# Substitutions in a minibinder against HmoA

The binder covers a largely helical patch on the bacterial heme-degrading monooxygenase HmoA, where charged and hydrophobic side chains lie side by side, bordered by loops and strands. In this 89-residue minibinder, the first and third helices and the C-terminal tail face that surface.

Target sequence: MVLEVADLRAADGGGEAFESTIRHGLDAVLSTSRGFVGYQLRRSVESPDRYLLMIEWASVEDHTVGFRESAAYEQWSAIVRPVFRGAPNVEHFALRASSTSER

Starting binder sequence: NDPNSPAGREMARLMAGFIEETREALEEEREELRESGASPQNLRDAEEALALVALAAEAHRRKDAEGVHRYLRRTRRLMFAMGMVYLLV

Nothing here is measured in a laboratory: every structure and outcome is computed. Each variant is compared with the parent sequence, the best design up to that point.

## T75V, R76K and V85G

The T75V, R76K, V85G variant is predicted to bind the target better, and becomes the parent sequence. In helix 3, Lys76 keeps arginine's salt bridge to target Glu74 and hydrogen bond to the target's Arg68 backbone, and adds one to the Ser70 backbone. Binder position 75 makes no lasting contact before or after, while tail position 85 loses a marginal one with target Ala87. The added hydrogen bond may help, but the three effects cannot be separated.

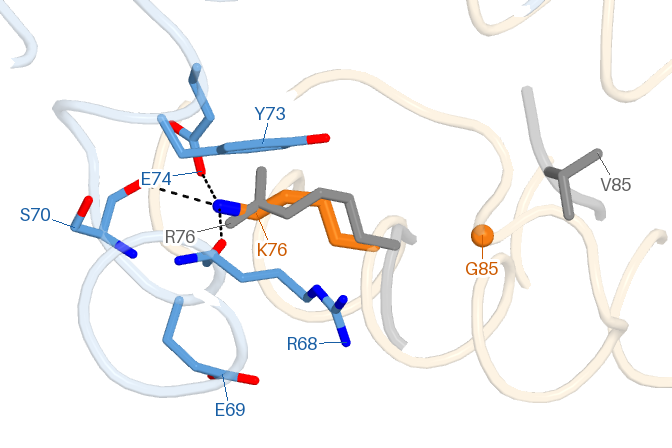
R76K and V85G near target Arg68, Ser70 and Glu74, with old side chains gray, new ones orange and target residues blue. Throughout, dashed lines are the polar contacts of just the one model drawn; the text follows the consensus of the predictions, so the two can differ.

## Y86F, L88R and V89I

Predicted binding after the tail substitutions Y86F, L88R and V89I is much weaker. Binder position 86 shifts from target Ala87 to Tyr73, and Arg88 gives up leucine's packing against target Ser77, Arg81, Phe84 and Pro88. Binder Ile89 also loses several of valine's partners. Disrupted hydrophobic packing is a plausible cause.

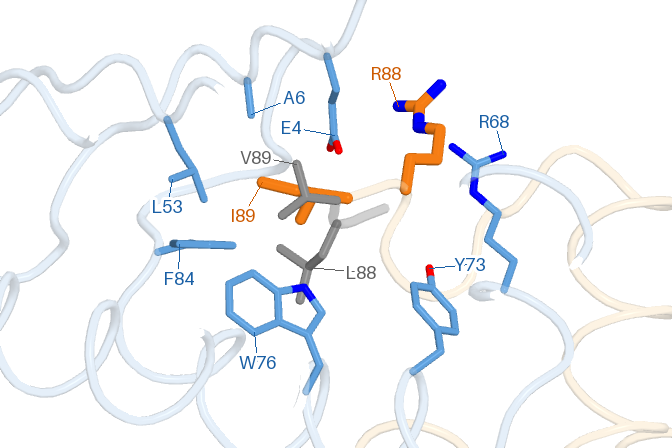
V89I and L88R with target Ala6, Tyr73, Trp76 and Phe84.

## E21N

Variant E21N leaves predicted affinity about level and is not carried forward. In this parent, Glu21 of helix 1 only grazes target Arg81, so little seems lost when the shorter asparagine makes no stable contact.

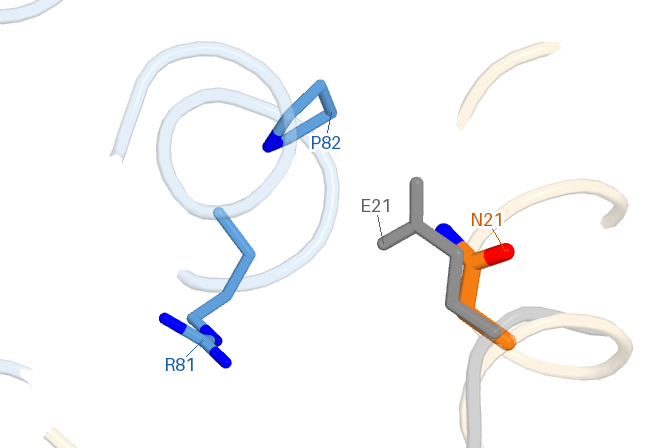
E21N beside target Arg81 and Pro82.

## L14V

The L14V variant is predicted to bind the target far worse. Leu14, in helix 1, rests against target Ala78 and Ile79; with valine, the binder cannot be placed reliably. The shorter, branched side chain probably fits this hydrophobic patch poorly.

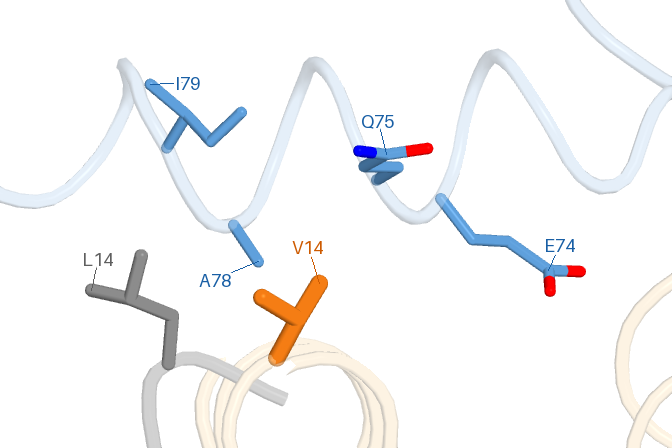
L14V facing target Ala78 and Ile79.

## R73E

Modelled binding after R73E is weaker. Arg73 in helix 3 lies against target Glu69, and the substitution puts two negative charges close together, where they presumably repel.

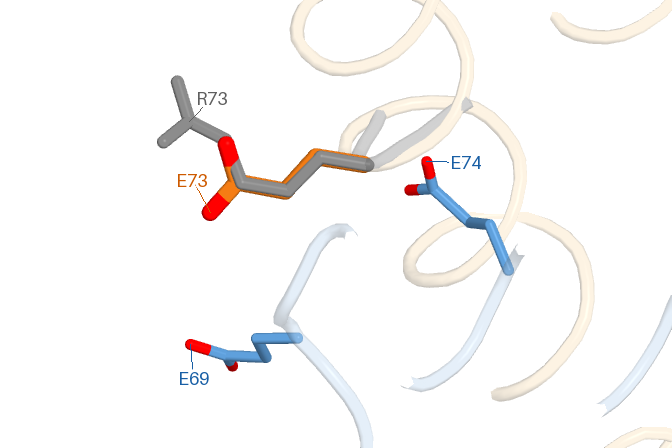
R73E near target Glu69 and Glu74.

## L72G

Variant L72G brings a large loss of predicted affinity. Leu72 in helix 3 touches target Glu74, whereas the variant has no well-defined binding arrangement. Glycine removes the side chain and tends to loosen helices, and either effect could be responsible.

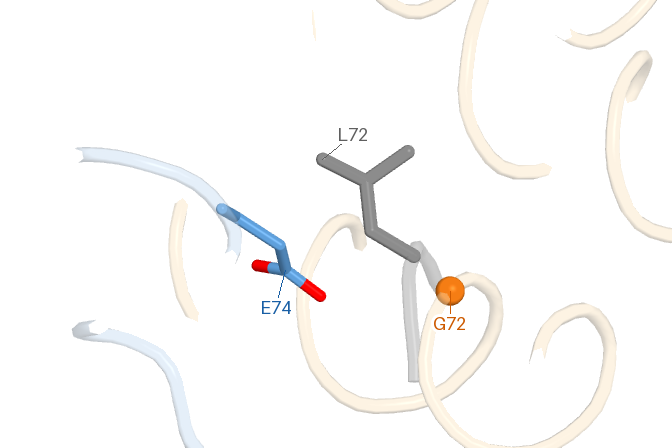
L72G beside target Glu74.

## L14A, M15T and R77Y

The L14A, M15T, R77Y variant is expected to bind far worse. In the parent sequence, Leu14 covers target Ala78 and Ile79, Met15 meets target Glu74, and Arg77 forms a salt bridge with target Glu69. The variant's position is uncertain. Shrinking two helix 1 side chains while removing a helix 3 charge may weaken both footholds, though no single substitution can be blamed.

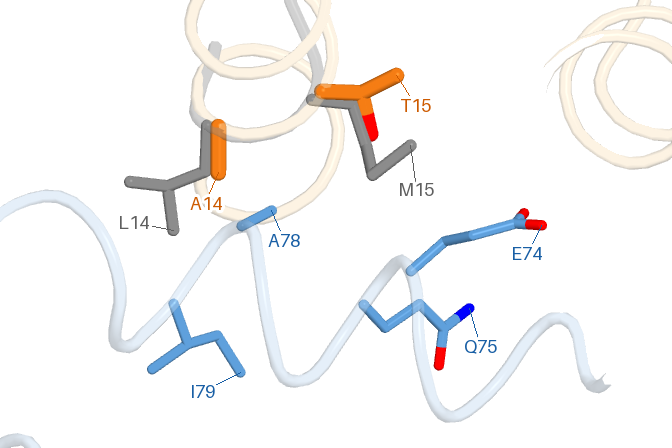
L14A and M15T, superimposed on the parent's pose, near target Glu74, Ala78 and Ile79.

## F80D

Predicted binding after F80D is stronger, and the substitution joins the parent sequence. Phe80 in helix 3 leans on target Arg68, whereas aspartate forms a salt bridge with it. The tail also gains backbone hydrogen bonds, from Gly85 and Leu88 to target Arg68 and from Tyr86 to target Val90. Pairing the arginine with an opposite charge may hold it where the tail can gather around it.

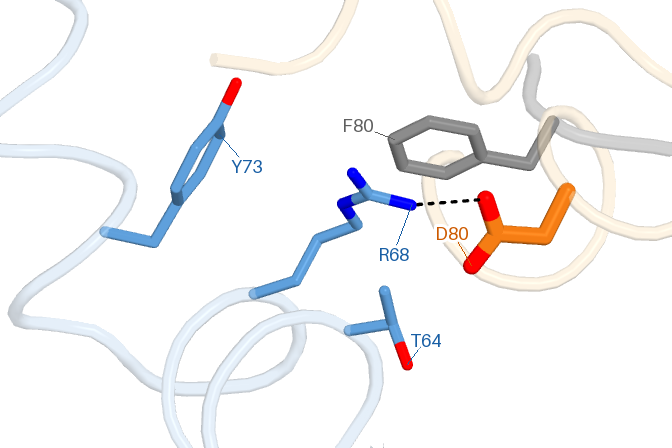
F80D with target Thr64, Arg68 and Tyr73.

## R73Y

Variant R73Y shows a steep drop in predicted affinity. Tyrosine still touches target Glu69 but cannot keep arginine's salt bridge, and binder Lys76 loses its hydrogen bond to the target's Arg68 backbone. Together with R73E, this suggests that the position favors a positive charge. Tyrosine's bulk may additionally disturb its neighbors.

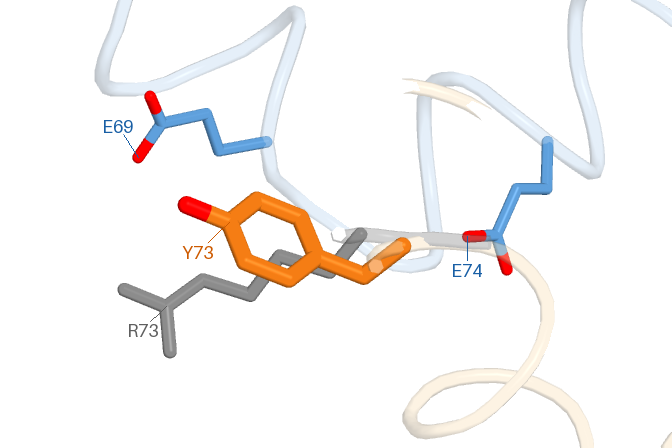
R73Y near target Glu69 and Glu74.

## L87K

The L87K variant is computed to bind much worse. This tail position only brushes the target, at Ala87 and Pro88 before and at Arg81 and Pro88 after. Binder Glu21 also loses its packing with target Arg81. A positive charge near that arginine may be unfavorable, but such faint contacts do not explain so large a loss.

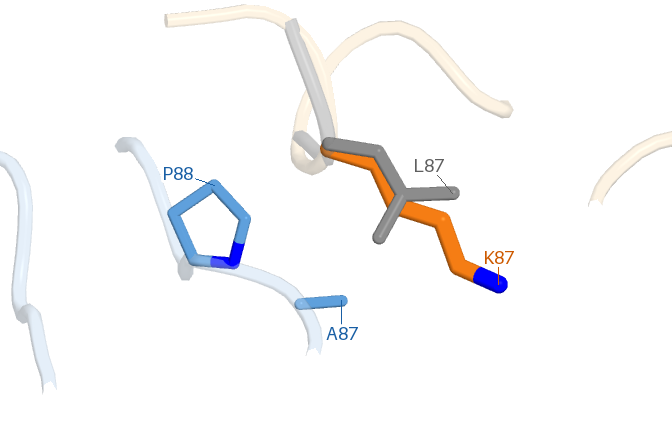
L87K beside target Ala87 and Pro88.

## F18L, E21L and H69R

Modelled binding after F18L, E21L and H69R is far weaker. In helix 1, Leu18 loses phenylalanine's contact with target Glu74, and Leu21 trades the salt bridge this parent makes to target Arg81 for contact with Pro82. In helix 3, Arg69 lacks histidine's hydrogen bond to target Glu74, and the salt bridge from Arg73 to target Glu69 disappears too. Any of these losses could contribute.

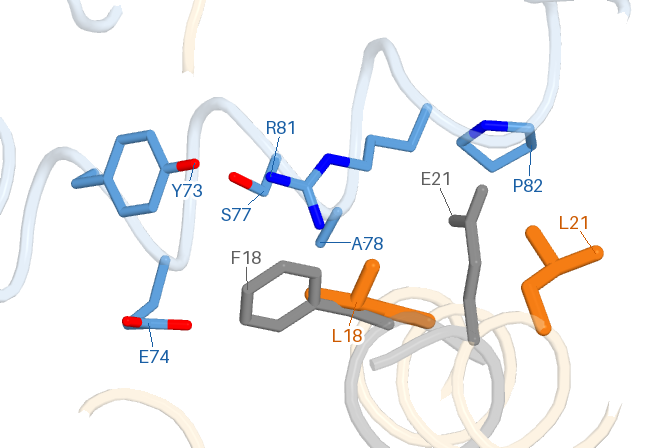
F18L and E21L with target Glu74, Ser77, Ala78, Arg81 and Pro82.

## L72I

Variant L72I gives roughly equal predicted affinity, and the parent sequence keeps leucine. Isoleucine preserves the contact with target Glu74. Read alongside L72G, this suggests that hydrophobic bulk matters here more than exact shape.

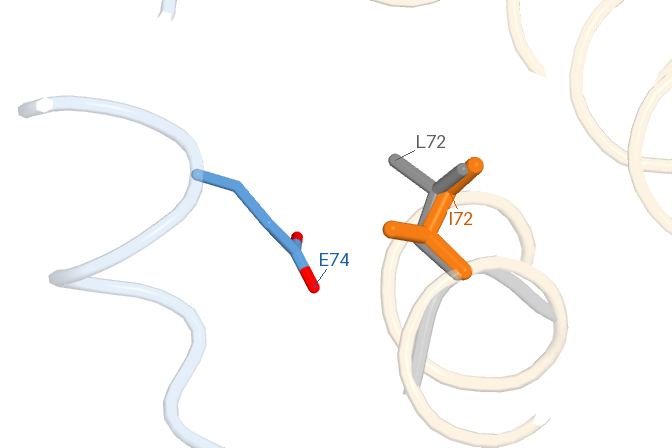
L72I beside target Glu74.

## M11D, L88S and V89R

The M11D, L88S, V89R variant is predicted to bind far worse. In the parent sequence, Met11 of helix 1 touches target Ile79, Leu88 lies along target Arg68, and Val89 nestles among target Ala6, Trp76, Pro88 and Val90. No dependable complex emerges for the variant, plausibly because charged groups now face nonpolar surfaces.

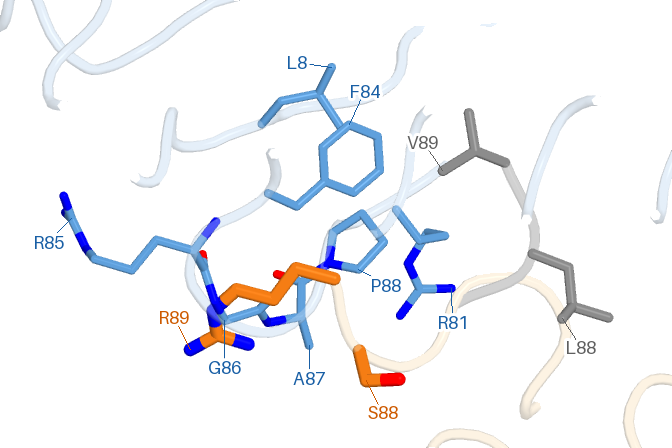
V89R and L88S, superimposed on the parent's pose, near target Leu8, Arg81, Phe84 and Pro88.

## L14F

Computed binding after L14F is much weaker. Leucine's fit against target Ala78 and Ile79 gives way to an uncertain placement of the whole binder. Since both smaller valine and larger phenylalanine fare badly, the site appears to select for leucine's size and shape.

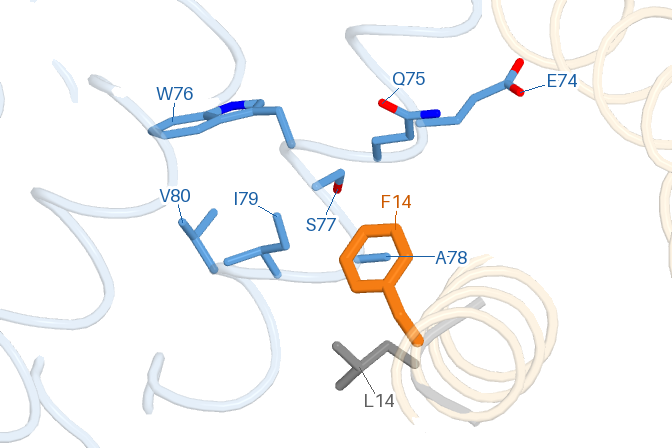
L14F, superimposed on the parent's pose, facing target Ala78 and Ile79.

## Y86I, L88H and V89Q

The variant with Y86I, L88H and V89Q suffers a large loss of predicted affinity. The parent's tail hydrogen bonds through its backbone to target His63, Arg68, Tyr73 and Val90, but the variant cannot be positioned with confidence. More polar side chains at binder positions 88 and 89 may undo the packing that supports those bonds, although Y86I could also contribute.

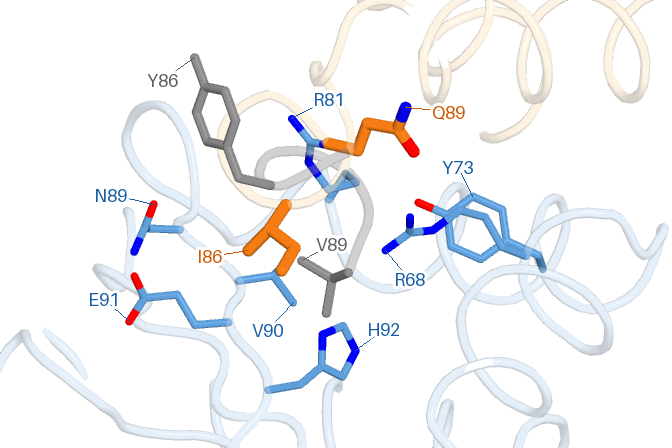
V89Q and Y86I, superimposed on the parent's pose, near target Arg68, Tyr73 and Val90.

## L88W

The L88W variant is expected to bind the target worse. Tryptophan reaches target Tyr73 and Arg81 as well as Arg68, but the backbone hydrogen bond to Arg68 is lost. So are those from binder Tyr86 to target Val90 and from binder Val89 to target His63. The large ring seems to gain contact by displacing the tail.

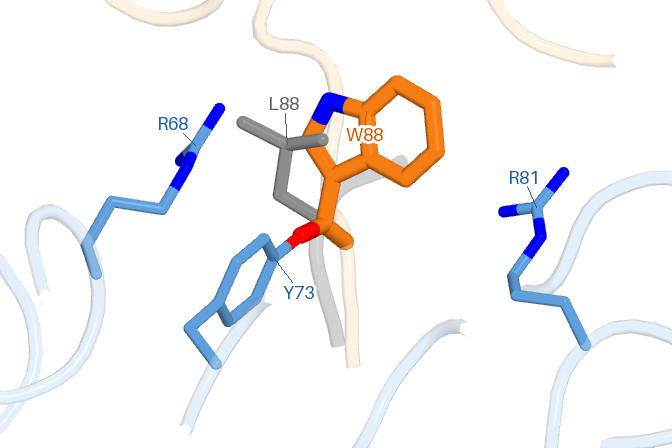
L88W among target Arg68, Tyr73 and Arg81.

## E21W

Predicted binding after E21W is stronger, and the substitution is kept. Binder position 21 gives up its salt bridge with target Arg81 but remains packed against it. A broad aromatic ring can interact favorably with arginine's flat, charged end, which may explain the gain. Neither asparagine nor leucine, tried here earlier, offers such a surface.

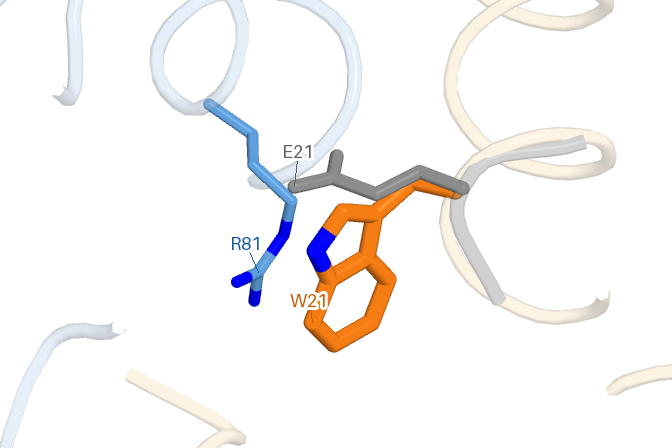
E21W beside target Arg81.

## What HmoA asks of a binder

The best design overall carries E21W, T75V, R76K, F80D and V85G. It is predicted to bind far better than the starting design, with a confidently modelled interface.

Final binder sequence: NDPNSPAGREMARLMAGFIEWTREALEEEREELRESGASPQNLRDAEEALALVALAAEAHRRKDAEGVHRYLRRVKRLMDAMGMGYLLV

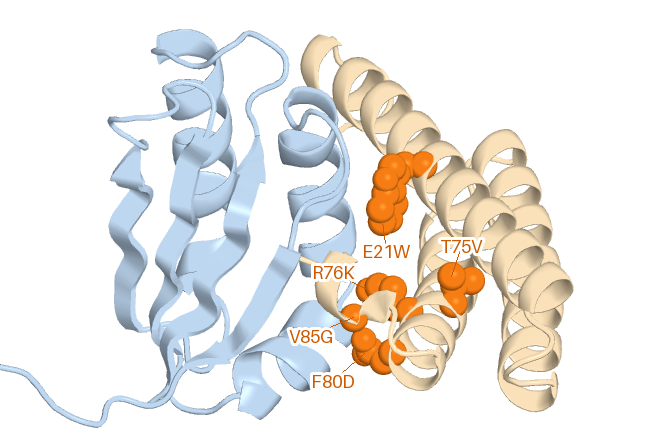
The final complex, with the target pale blue, the binder pale orange and side chains that differ from the start as orange spheres.

On binder helix 3, the predictions favor complementary charges: Arg73 and Arg77 for target Glu69, Lys76 for target Glu74, and Asp80 for target Arg68. Target Glu74 also receives a hydrogen bond from binder His69 and packing from leucine or isoleucine at position 72.

On helix 1, they favor fitted nonpolar and aromatic side chains, notably Leu14 against target Ala78 and Ile79, and Trp21 against target Arg81. Binder Met11, Met15 and Phe18 complete this face, though none is tested alone. In the tail, they favor Leu87, Leu88 and probably Val89, with a backbone free to hydrogen bond to the target.

The predictions argue against resizing binder position 14, placing glycine at 72, removing the positive charge at 73, and introducing charged or oversized side chains at the tip of the tail.